Target, a transcriptional repressor from Alphaproteobacteria: MTSLTKNQEMVLGALSHAKAPMSAYAILDELRGEGFRAPPQVYRALEKLVAGGLVHRLESLNAFVACSHEDCHDTGLIAFAICEQCGLVSEFSDQAVSTRLTHWITDHQFTNTKTTIEIRGDCGTCSAA

Starting binder, a 68-residue minibinder: GEEEREKIEKEAKEFFKIVIKLEGGYLPTLENFRKFLKKLKEKDKEIPKEFIEFLEKFGKEYYKKLNQ

Predicted complex (target, then binder):
């Protein structure tokens, strides 16, 4: 992994400090006082950060989250549980889930280009409230 | 000139590809994409008019193929 550019560091920083996933435009608004004025700056940084695995795109929310999972060395699939009340995102991987999906794909001769696993609901804290 | 126009076109094409890759699922139609372009102009008042024009061109071509 090459070193991050200043723009990439700033975008990653905003996502790392956020309490909830952020859209590209929310990131731009957050960083506007830091010299970001143009949406293309944010999009280019996001594309590199996602490709490098430091940021994940949440399909169901059209938003981004900083990667917090340190152990995804061999599964290849990252799943996210998203609290709809507070925005908490729990990142996890599970080899049994990955294996079961691979078996289905193979059994049906499917050409898999992308897999997204997102769970939406209420976290334990929000459920108890 | 032509050199600046070509540079703007190249930059717009690269940006278009990134947007489709990252947010394409939320831009299923040309109308959605045009709304995205309007918001882009609102967020960046200094964006060159030619940049937006190229994005519109690329969007028209892209969505035409999707409607086949």
């Amino acid at each position: 992994m090459t070193s991050l550019t200043k723009n990439q560091e700033m975008v990653l920083g905003a996502l790392s400090h956020a309490k909830a996933p952020m859209s590209a435009y929310a990131i731009l608004d957050e960083l506007r006082g830091e010299g970001f004025r143009a949406p293309p700056q944010v999009y280019r940084a996001l594309e590199k950060l996602v490709a490098g695995g430091l940021v994940h795109r949440l399909e169901s929310l059209n938003a981004f989250v900083a990667c917090s999972h340190e152990d995804c060395h061999d599964t290849g699939l990252i799943a996210f549980a998203i609290c709809e009340q507070c925005g908490l995102v729990s990142e996890f991987s599970d080899q049994a889930v990955s294996t079961r999906l691979t078996h289905w794909i193979t059994d049906h001769q499917f050409t898999n280009t992308k897999t997204t696993i997102e769970i939406r609901g209420d976290c334990g804290t929000c459920s108890a409230a | 000139g032509e050199e600046e126009r070509e540079k703007i076109e190249k930059e717009a094409k690269e940006f278009f590809k990134i947007v489709i890759k990252l947010e394409g699922g939320y831009l299923p139609t040309l109308e959605n994409f045009r709304k995205f372009l309007k918001k882009l102009k609102e967020k960046d008042k200094e964006i060159p008019k030619e940049f937006i024009e190229f994005l519109e061109k690329f969007g028209k071509e892209y969505y035409k193929k999707l409607n086949q």

The site was a mostly helical face of the target. The binder's first helix lay across the target's Pro40, Tyr43, Arg44 and Glu47 and reached toward Arg57, Asn62 and Phe64. Its second helix and the following loop covered the target's Tyr25, Asp29 and Pro39. All the structures and binding effects here were computed, and none was measured.

Each step tested one substitution in the template, meaning the best design up to that point.

## Step 1: Phe36 to tyrosine

With tyrosine in place of the binder's Phe36, predicted affinity fell sharply. The phenylalanine, in the second helix, had rested against the target's Tyr25 and Tyr43. The variant could not be placed on the target with confidence, so its contacts were unknown. Possibly this aromatic cluster had no room or polar partner for an added hydroxyl.

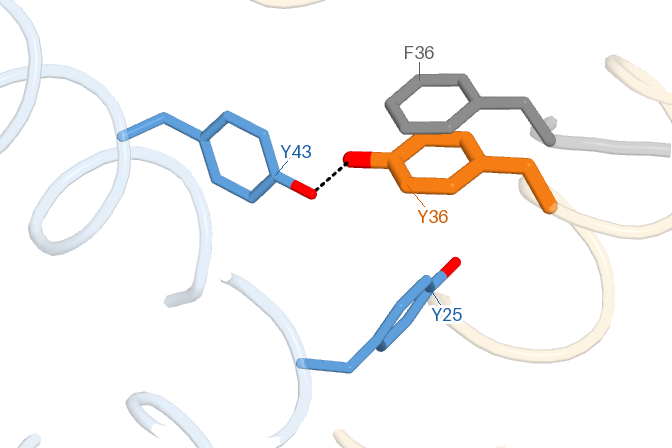
Tyrosine (orange) in place of the binder's Phe36 (gray), with the target's Tyr25 and Tyr43 in blue. The close-ups each come from a single predicted structure, whose polar contacts are dashed; some don't hold up in repeat predictions, and the text doesn't count them.

## Step 2: Lys39 to tyrosine

Tyrosine in place of Lys39, also in the binder's second helix, was predicted to impair binding severely. The lysine had lain against the target's Tyr25, and again no reliable complex emerged. A flexible chain can mold itself along an aromatic ring in a way that a second, rigid ring may have been unable to match.

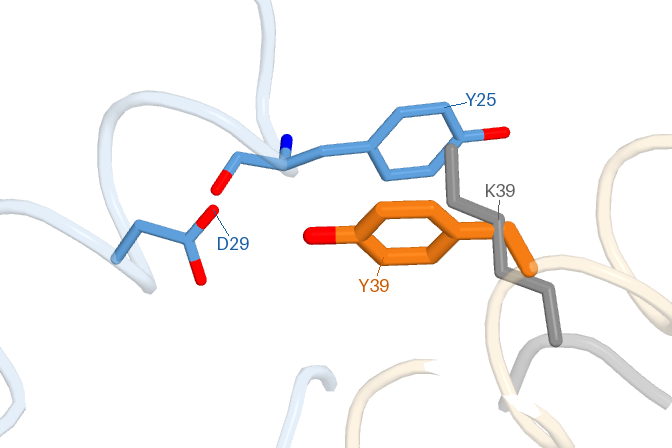
Tyrosine in place of the binder's Lys39, with the target's Tyr25 and Asp29.

## Step 3: Lys17 to arginine

Predicted affinity rose with arginine in place of the binder's Lys17. Neither residue held a steady contact with the target from this first-helix position in this comparison. Elsewhere, the binder's Tyr26 gained packing on the target's Glu59 and lost a hydrogen bond to the Leu61 backbone. Those shifts did not clearly explain the gain. Arg17 was carried forward in the template.

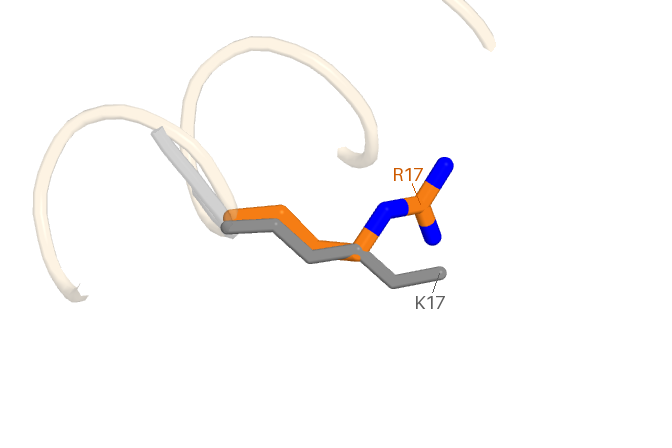
Arginine in place of the binder's Lys17, with no target residue near enough to show.

## Step 4: Glu46 to phenylalanine

Phenylalanine in place of the binder's Glu46 left predicted affinity about the same. This loop glutamate had shown no persistent target contact, and the ring only grazed the target's Arg37, probably burying too little surface to matter. The template kept Glu46.

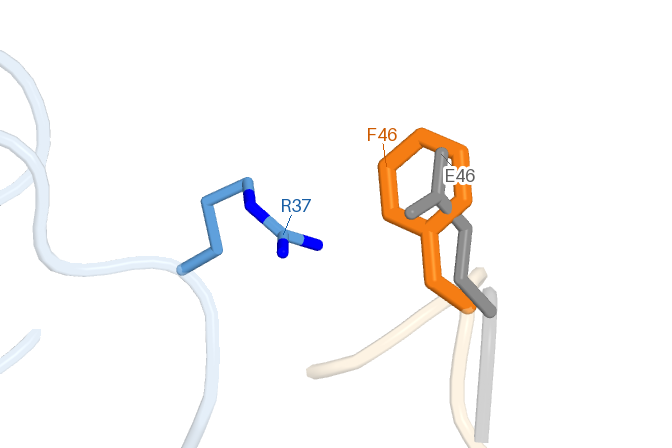
Phenylalanine in place of the binder's Glu46, beside the target's Arg37.

## Step 5: Lys43 to tyrosine

Tyrosine in place of the binder's Lys43 was predicted to improve binding. From the second helix, the lysine had packed on the target's Tyr25 and formed a salt bridge with Asp29. The tyrosine spread across the target's Tyr25, Leu28, Asp29 and Pro39 and hydrogen-bonded to Asp29. Covering this largely nonpolar patch apparently outweighed losing the salt bridge, along with the packing of the binder's Tyr26 on the target's Glu59 and of its Phe36 on Tyr25.

The template now carried Arg17 and Tyr43, the latter not to be confused with the target's own Tyr43.

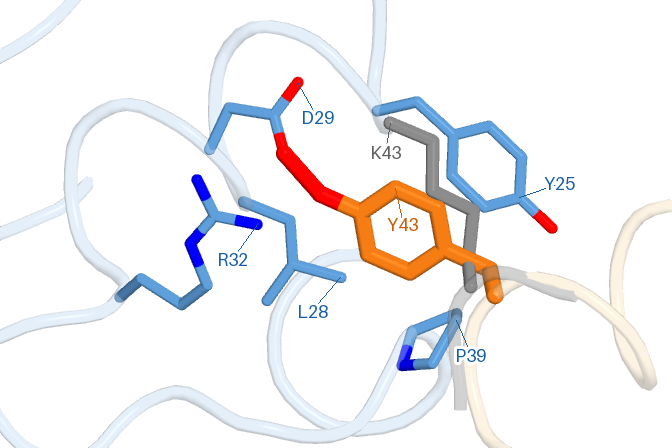
Tyrosine in place of the binder's Lys43, with the target's Tyr25, Leu28, Asp29, Arg32 and Pro39.

## Step 6: Leu40 to phenylalanine

When phenylalanine stood in place of the binder's Leu40, predicted affinity fell. This second-helix leucine had packed on the target's Pro39, and the ring reached Pro40 as well. The binder's Phe15 and Phe36 also gained contacts, but its Asp44 came off the target's Pro39 and its Phe51 came off Pro40. The larger side chain seemed to displace neighbors that already fitted the prolines well.

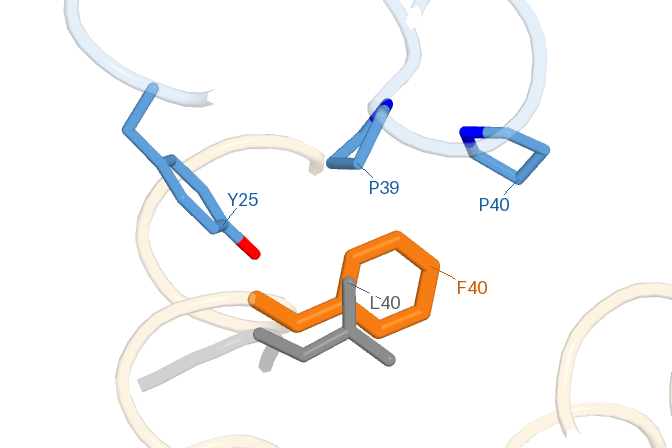
Phenylalanine in place of the binder's Leu40, with the target's Tyr25, Pro39 and Pro40.

## Step 7: Asp44 to phenylalanine

Phenylalanine in place of the binder's Asp44 brought a large fall in predicted affinity. The aspartate, in the loop after the second helix, had touched the target's Pro39. The ring added Leu28 and Arg32, but the binder's Tyr43 lost both its packing on Leu28 and its hydrogen bond to Asp29. Farther away, the binder's Glu23 lost contact with the target's Asn62, and its Glu14 came near the like-charged Glu47. The two adjacent rings probably competed for one patch and unsettled the wider interface.

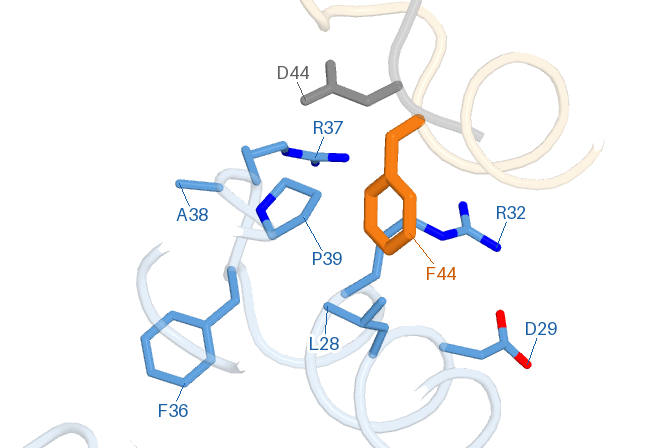
Phenylalanine in place of the binder's Asp44, with target residues including Leu28, Asp29, Arg32 and Pro39.

## Step 8: Lys21 to phenylalanine

Predicted affinity held roughly level with phenylalanine in place of Lys21, in the binder's first helix. A salt bridge to the target's Glu47 gave way to packing on Glu47 and Val50, while the binder's Leu22 picked up the target's Tyr43 and Val50. The nonpolar contact appeared to repay the lost charge pair and no more, so Lys21 stayed.

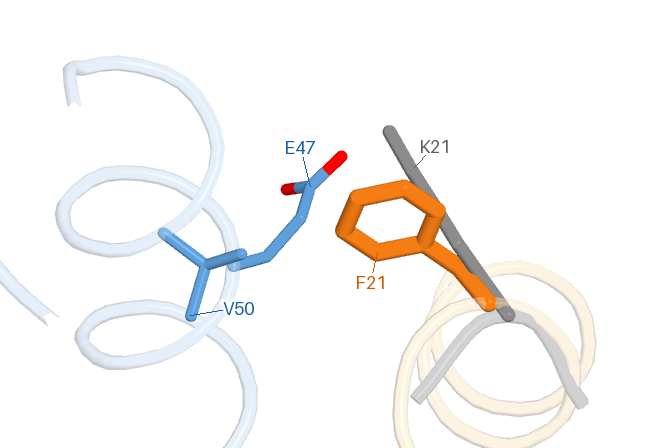
Phenylalanine in place of the binder's Lys21, with the target's Glu47 and Val50.

## Step 9: Glu23 to threonine

Threonine in place of the binder's Glu23 was predicted to impair binding. Reaching out from the first helix, the glutamate had hydrogen-bonded to the target's Tyr43 and packed against both that ring and Asn62. Threonine merely brushed the target's Tyr43, Arg57 and Asn62, and was probably too short to engage them.

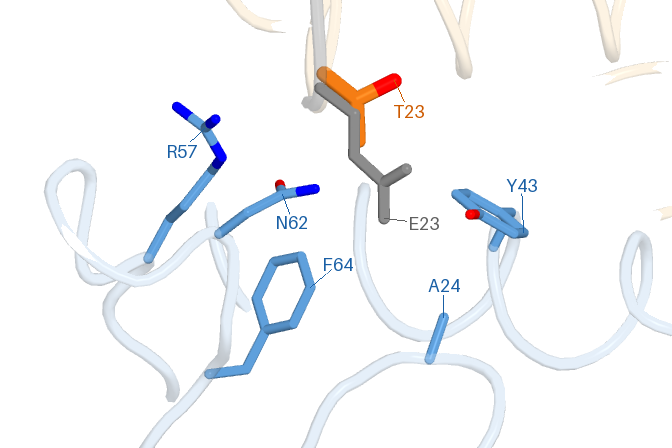
Threonine in place of the binder's Glu23, with target residues including Tyr43, Arg57 and Asn62.

## Step 10: Tyr43 to phenylalanine

Phenylalanine in place of the binder's Tyr43 made little difference to predicted affinity. The ring still covered the target's Tyr25, Leu28, Asp29 and Pro39, and it added Arg32, but it had no hydroxyl to bond with Asp29. This suggested that the gain in step 5 came mainly from the ring's packing. The template kept tyrosine.

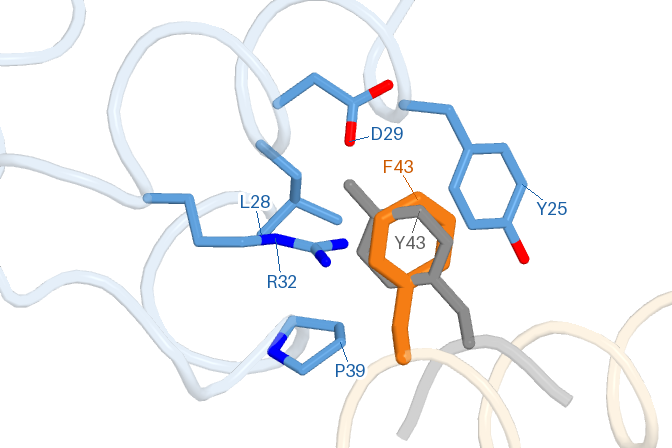
Phenylalanine in place of the binder's Tyr43, with the target's Tyr25, Leu28, Asp29, Arg32 and Pro39.

## Step 11: Tyr43 to tryptophan

With tryptophan in place of the binder's Tyr43, predicted binding was essentially unchanged. Like tyrosine, it hydrogen-bonded to the target's Asp29 and packed on Tyr25, Leu28 and Pro39, and it extended to Arg32 and Arg37. The patch seemed open enough for any of the three rings, with no reward for extra size. Tyrosine again stayed.

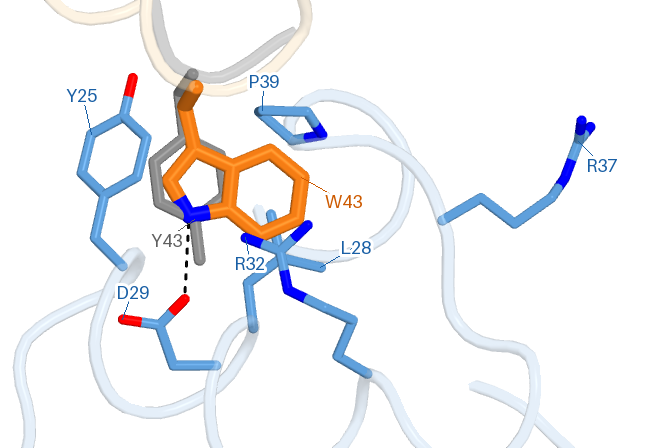
Tryptophan in place of the binder's Tyr43, with the target's Tyr25, Leu28, Asp29, Arg32, Arg37 and Pro39.

## Step 12: Leu22 to aspartate

Predicted affinity fell steeply with aspartate in place of the binder's Leu22. This first-helix leucine had nestled against the target's Leu46, Glu47 and Phe64, with its backbone hydrogen-bonded to Arg57. The variant gave no trustworthy binding arrangement. Burying a negative charge in a hydrophobic recess, next to Glu47, would be expected to cost a great deal.

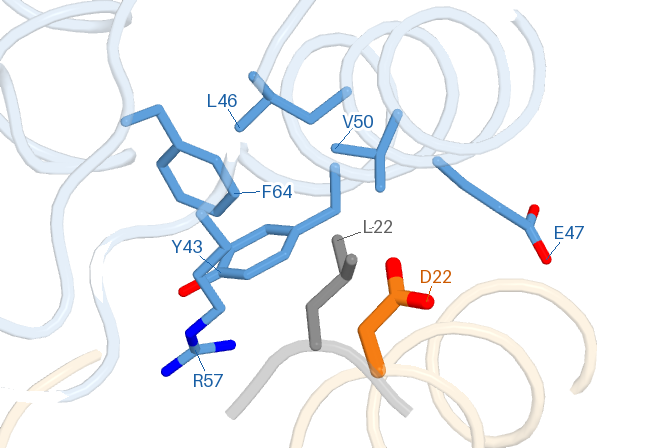
Aspartate in place of the binder's Leu22, with target residues including Leu46, Glu47, Arg57 and Phe64.

## Step 13: Leu22 to glutamine

Glutamine in place of the binder's Leu22 was predicted to impair binding. The backbone bond to the target's Arg57 and the contact with Phe64 survived, but packing on Leu46 and Glu47 disappeared, as did the salt bridge from the binder's Lys21 to Glu47. A neutral polar group thus cost less than a charged one, and both results pointed to a need for hydrophobic bulk here.

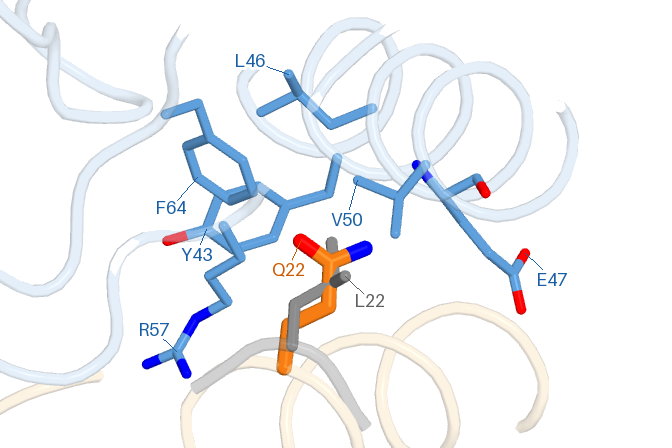
Glutamine in place of the binder's Leu22, with target residues including Leu46, Glu47, Arg57 and Phe64.

## Step 14: Glu23 to aspartate

Aspartate in place of the binder's Glu23 lowered predicted affinity. It kept the charge, the hydrogen bond to the target's Tyr43 and the packing on that ring, but being one methylene shorter it no longer lay against Asn62. The binder's Glu14 also came close to the target's Glu47. Charge and a hydrogen bond were apparently not enough without glutamate's reach.

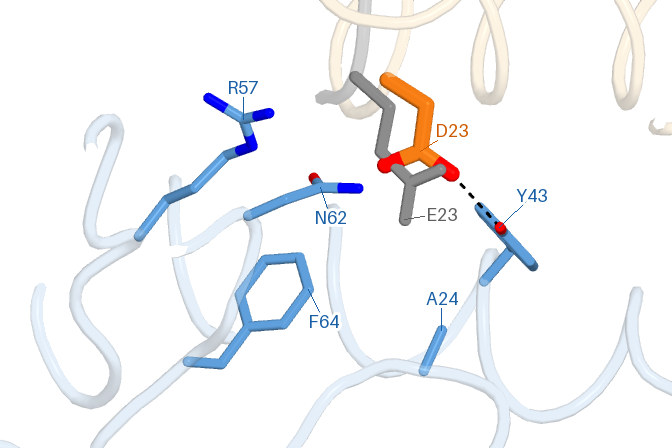
Aspartate in place of the binder's Glu23, with target residues including Tyr43, Arg57 and Asn62.

## Step 15: Gly1 to serine

Serine in place of the binder's Gly1 had no appreciable effect on predicted affinity. Neither residue at this end of the chain made lasting contact with the target, and the template retained glycine.

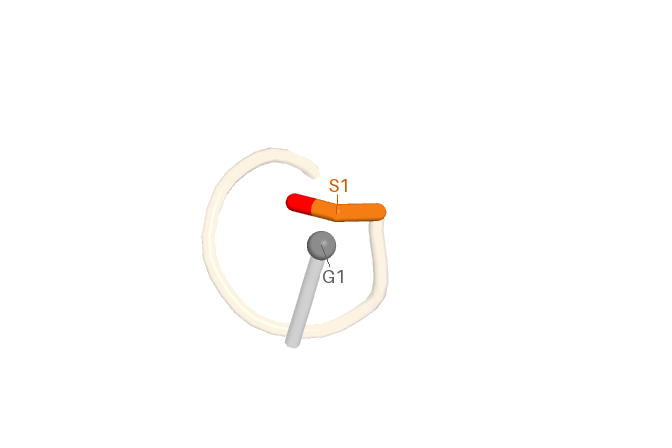
Serine in place of the binder's Gly1, with no target residue near enough to show.

## Step 16: Glu14 to aspartate

Predicted binding stayed about where it was with aspartate in place of Glu14, in the binder's first helix. Both acids only skimmed the target's Arg44, so length likely mattered little here. The binder's Tyr26 regained contact with the target's Glu59 to no evident benefit, and Glu14 was kept.

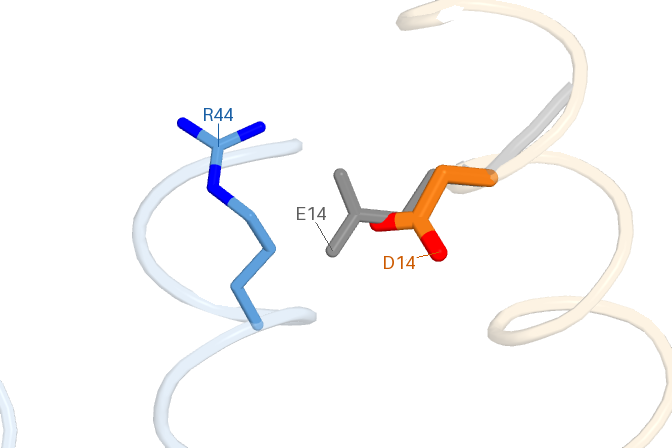
Aspartate in place of the binder's Glu14, near the target's Arg44.

## Step 17: Glu23 to histidine

With histidine in place of the binder's Glu23, predicted affinity fell. Histidine hydrogen-bonded to the target's Tyr43 and Asn62 and packed on the tyrosine, but it lost the packing on Asn62. The binder's Leu22 also slipped off the target's Leu46, and its Glu14 approached Glu47. All three replacements for Glu23 had given up close packing on Asn62, which suggested that glutamate's shape mattered beyond its hydrogen bonding.

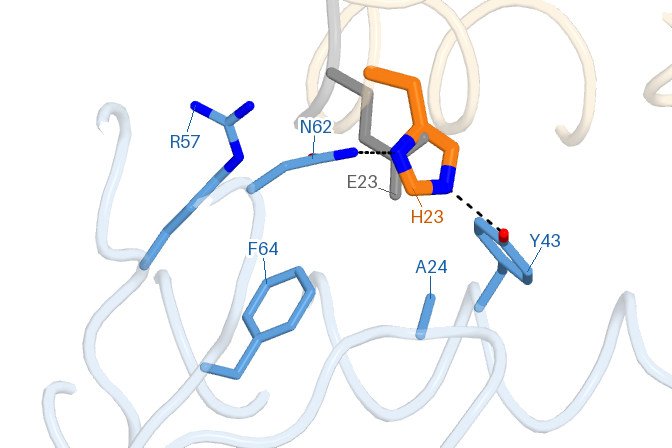
Histidine in place of the binder's Glu23, with target residues including Tyr43, Arg57 and Asn62.

## Step 18: Val19 to threonine

Threonine in place of the binder's Val19 was predicted to impair binding. This first-helix valine had packed on the target's Tyr43, whereas threonine hardly met it, and the binder's Glu14 again drew near the target's Glu47. The two side chains are similar in shape, so the likely cause was a hydroxyl sitting where a methyl had faced the ring.

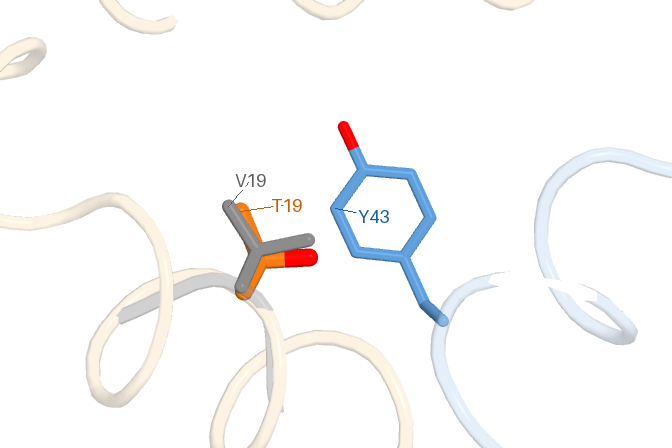
Threonine in place of the binder's Val19, beside the target's Tyr43.

## The resulting design

The best design overall was the template from step 5: GEEEREKIEKEAKEFFRIVIKLEGGYLPTLENFRKFLKKLKEYDKEIPKEFIEFLEKFGKEYYKKLNQ

It had arginine in place of Lys17 and tyrosine in place of Lys43, and its predicted affinity was far higher than that of the starting binder. Its confidently modelled interface showed salt bridges from the binder's Arg17 to the target's Glu47 and from its Glu46 to Arg37. Neither had been steady in the earlier comparisons, so the first was only a tentative explanation for step 3.

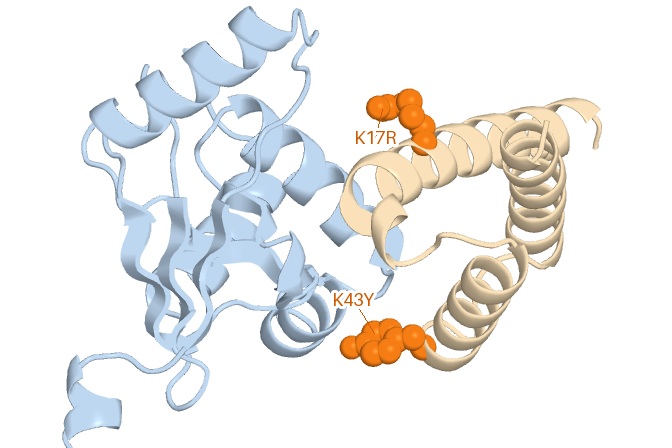
The final complex, with the target in pale blue, the binder in pale orange and the side chains that differ from the start as orange spheres.

## What this target wants

The predictions favored a close nonpolar fit around the target's Tyr43, supplied by the binder's Val19 and Phe36 along with the untested Phe15 and Ile18. They favored leucine at binder position 22, against the target's Leu46 and Phe64, and glutamate at 23, spanning the target's Tyr43 and Asn62. Binder position 43 did best with an aromatic ring over the target's Tyr25, Leu28 and Pro39, and tyrosine, phenylalanine and tryptophan served about equally. Arginine was preferred to lysine at 17, while binder positions 1, 14, 21 and 46 tolerated the substitutions tried.

The predictions argued against polar groups at binder positions 19, 22 and 36, especially a negative charge at 22, and against shorter or more rigid side chains at 23. They also disfavored aromatic rings in place of Lys39, Leu40 or Asp44. At 40 and 44, the ring touched more of the target but cost its neighbors their own contacts.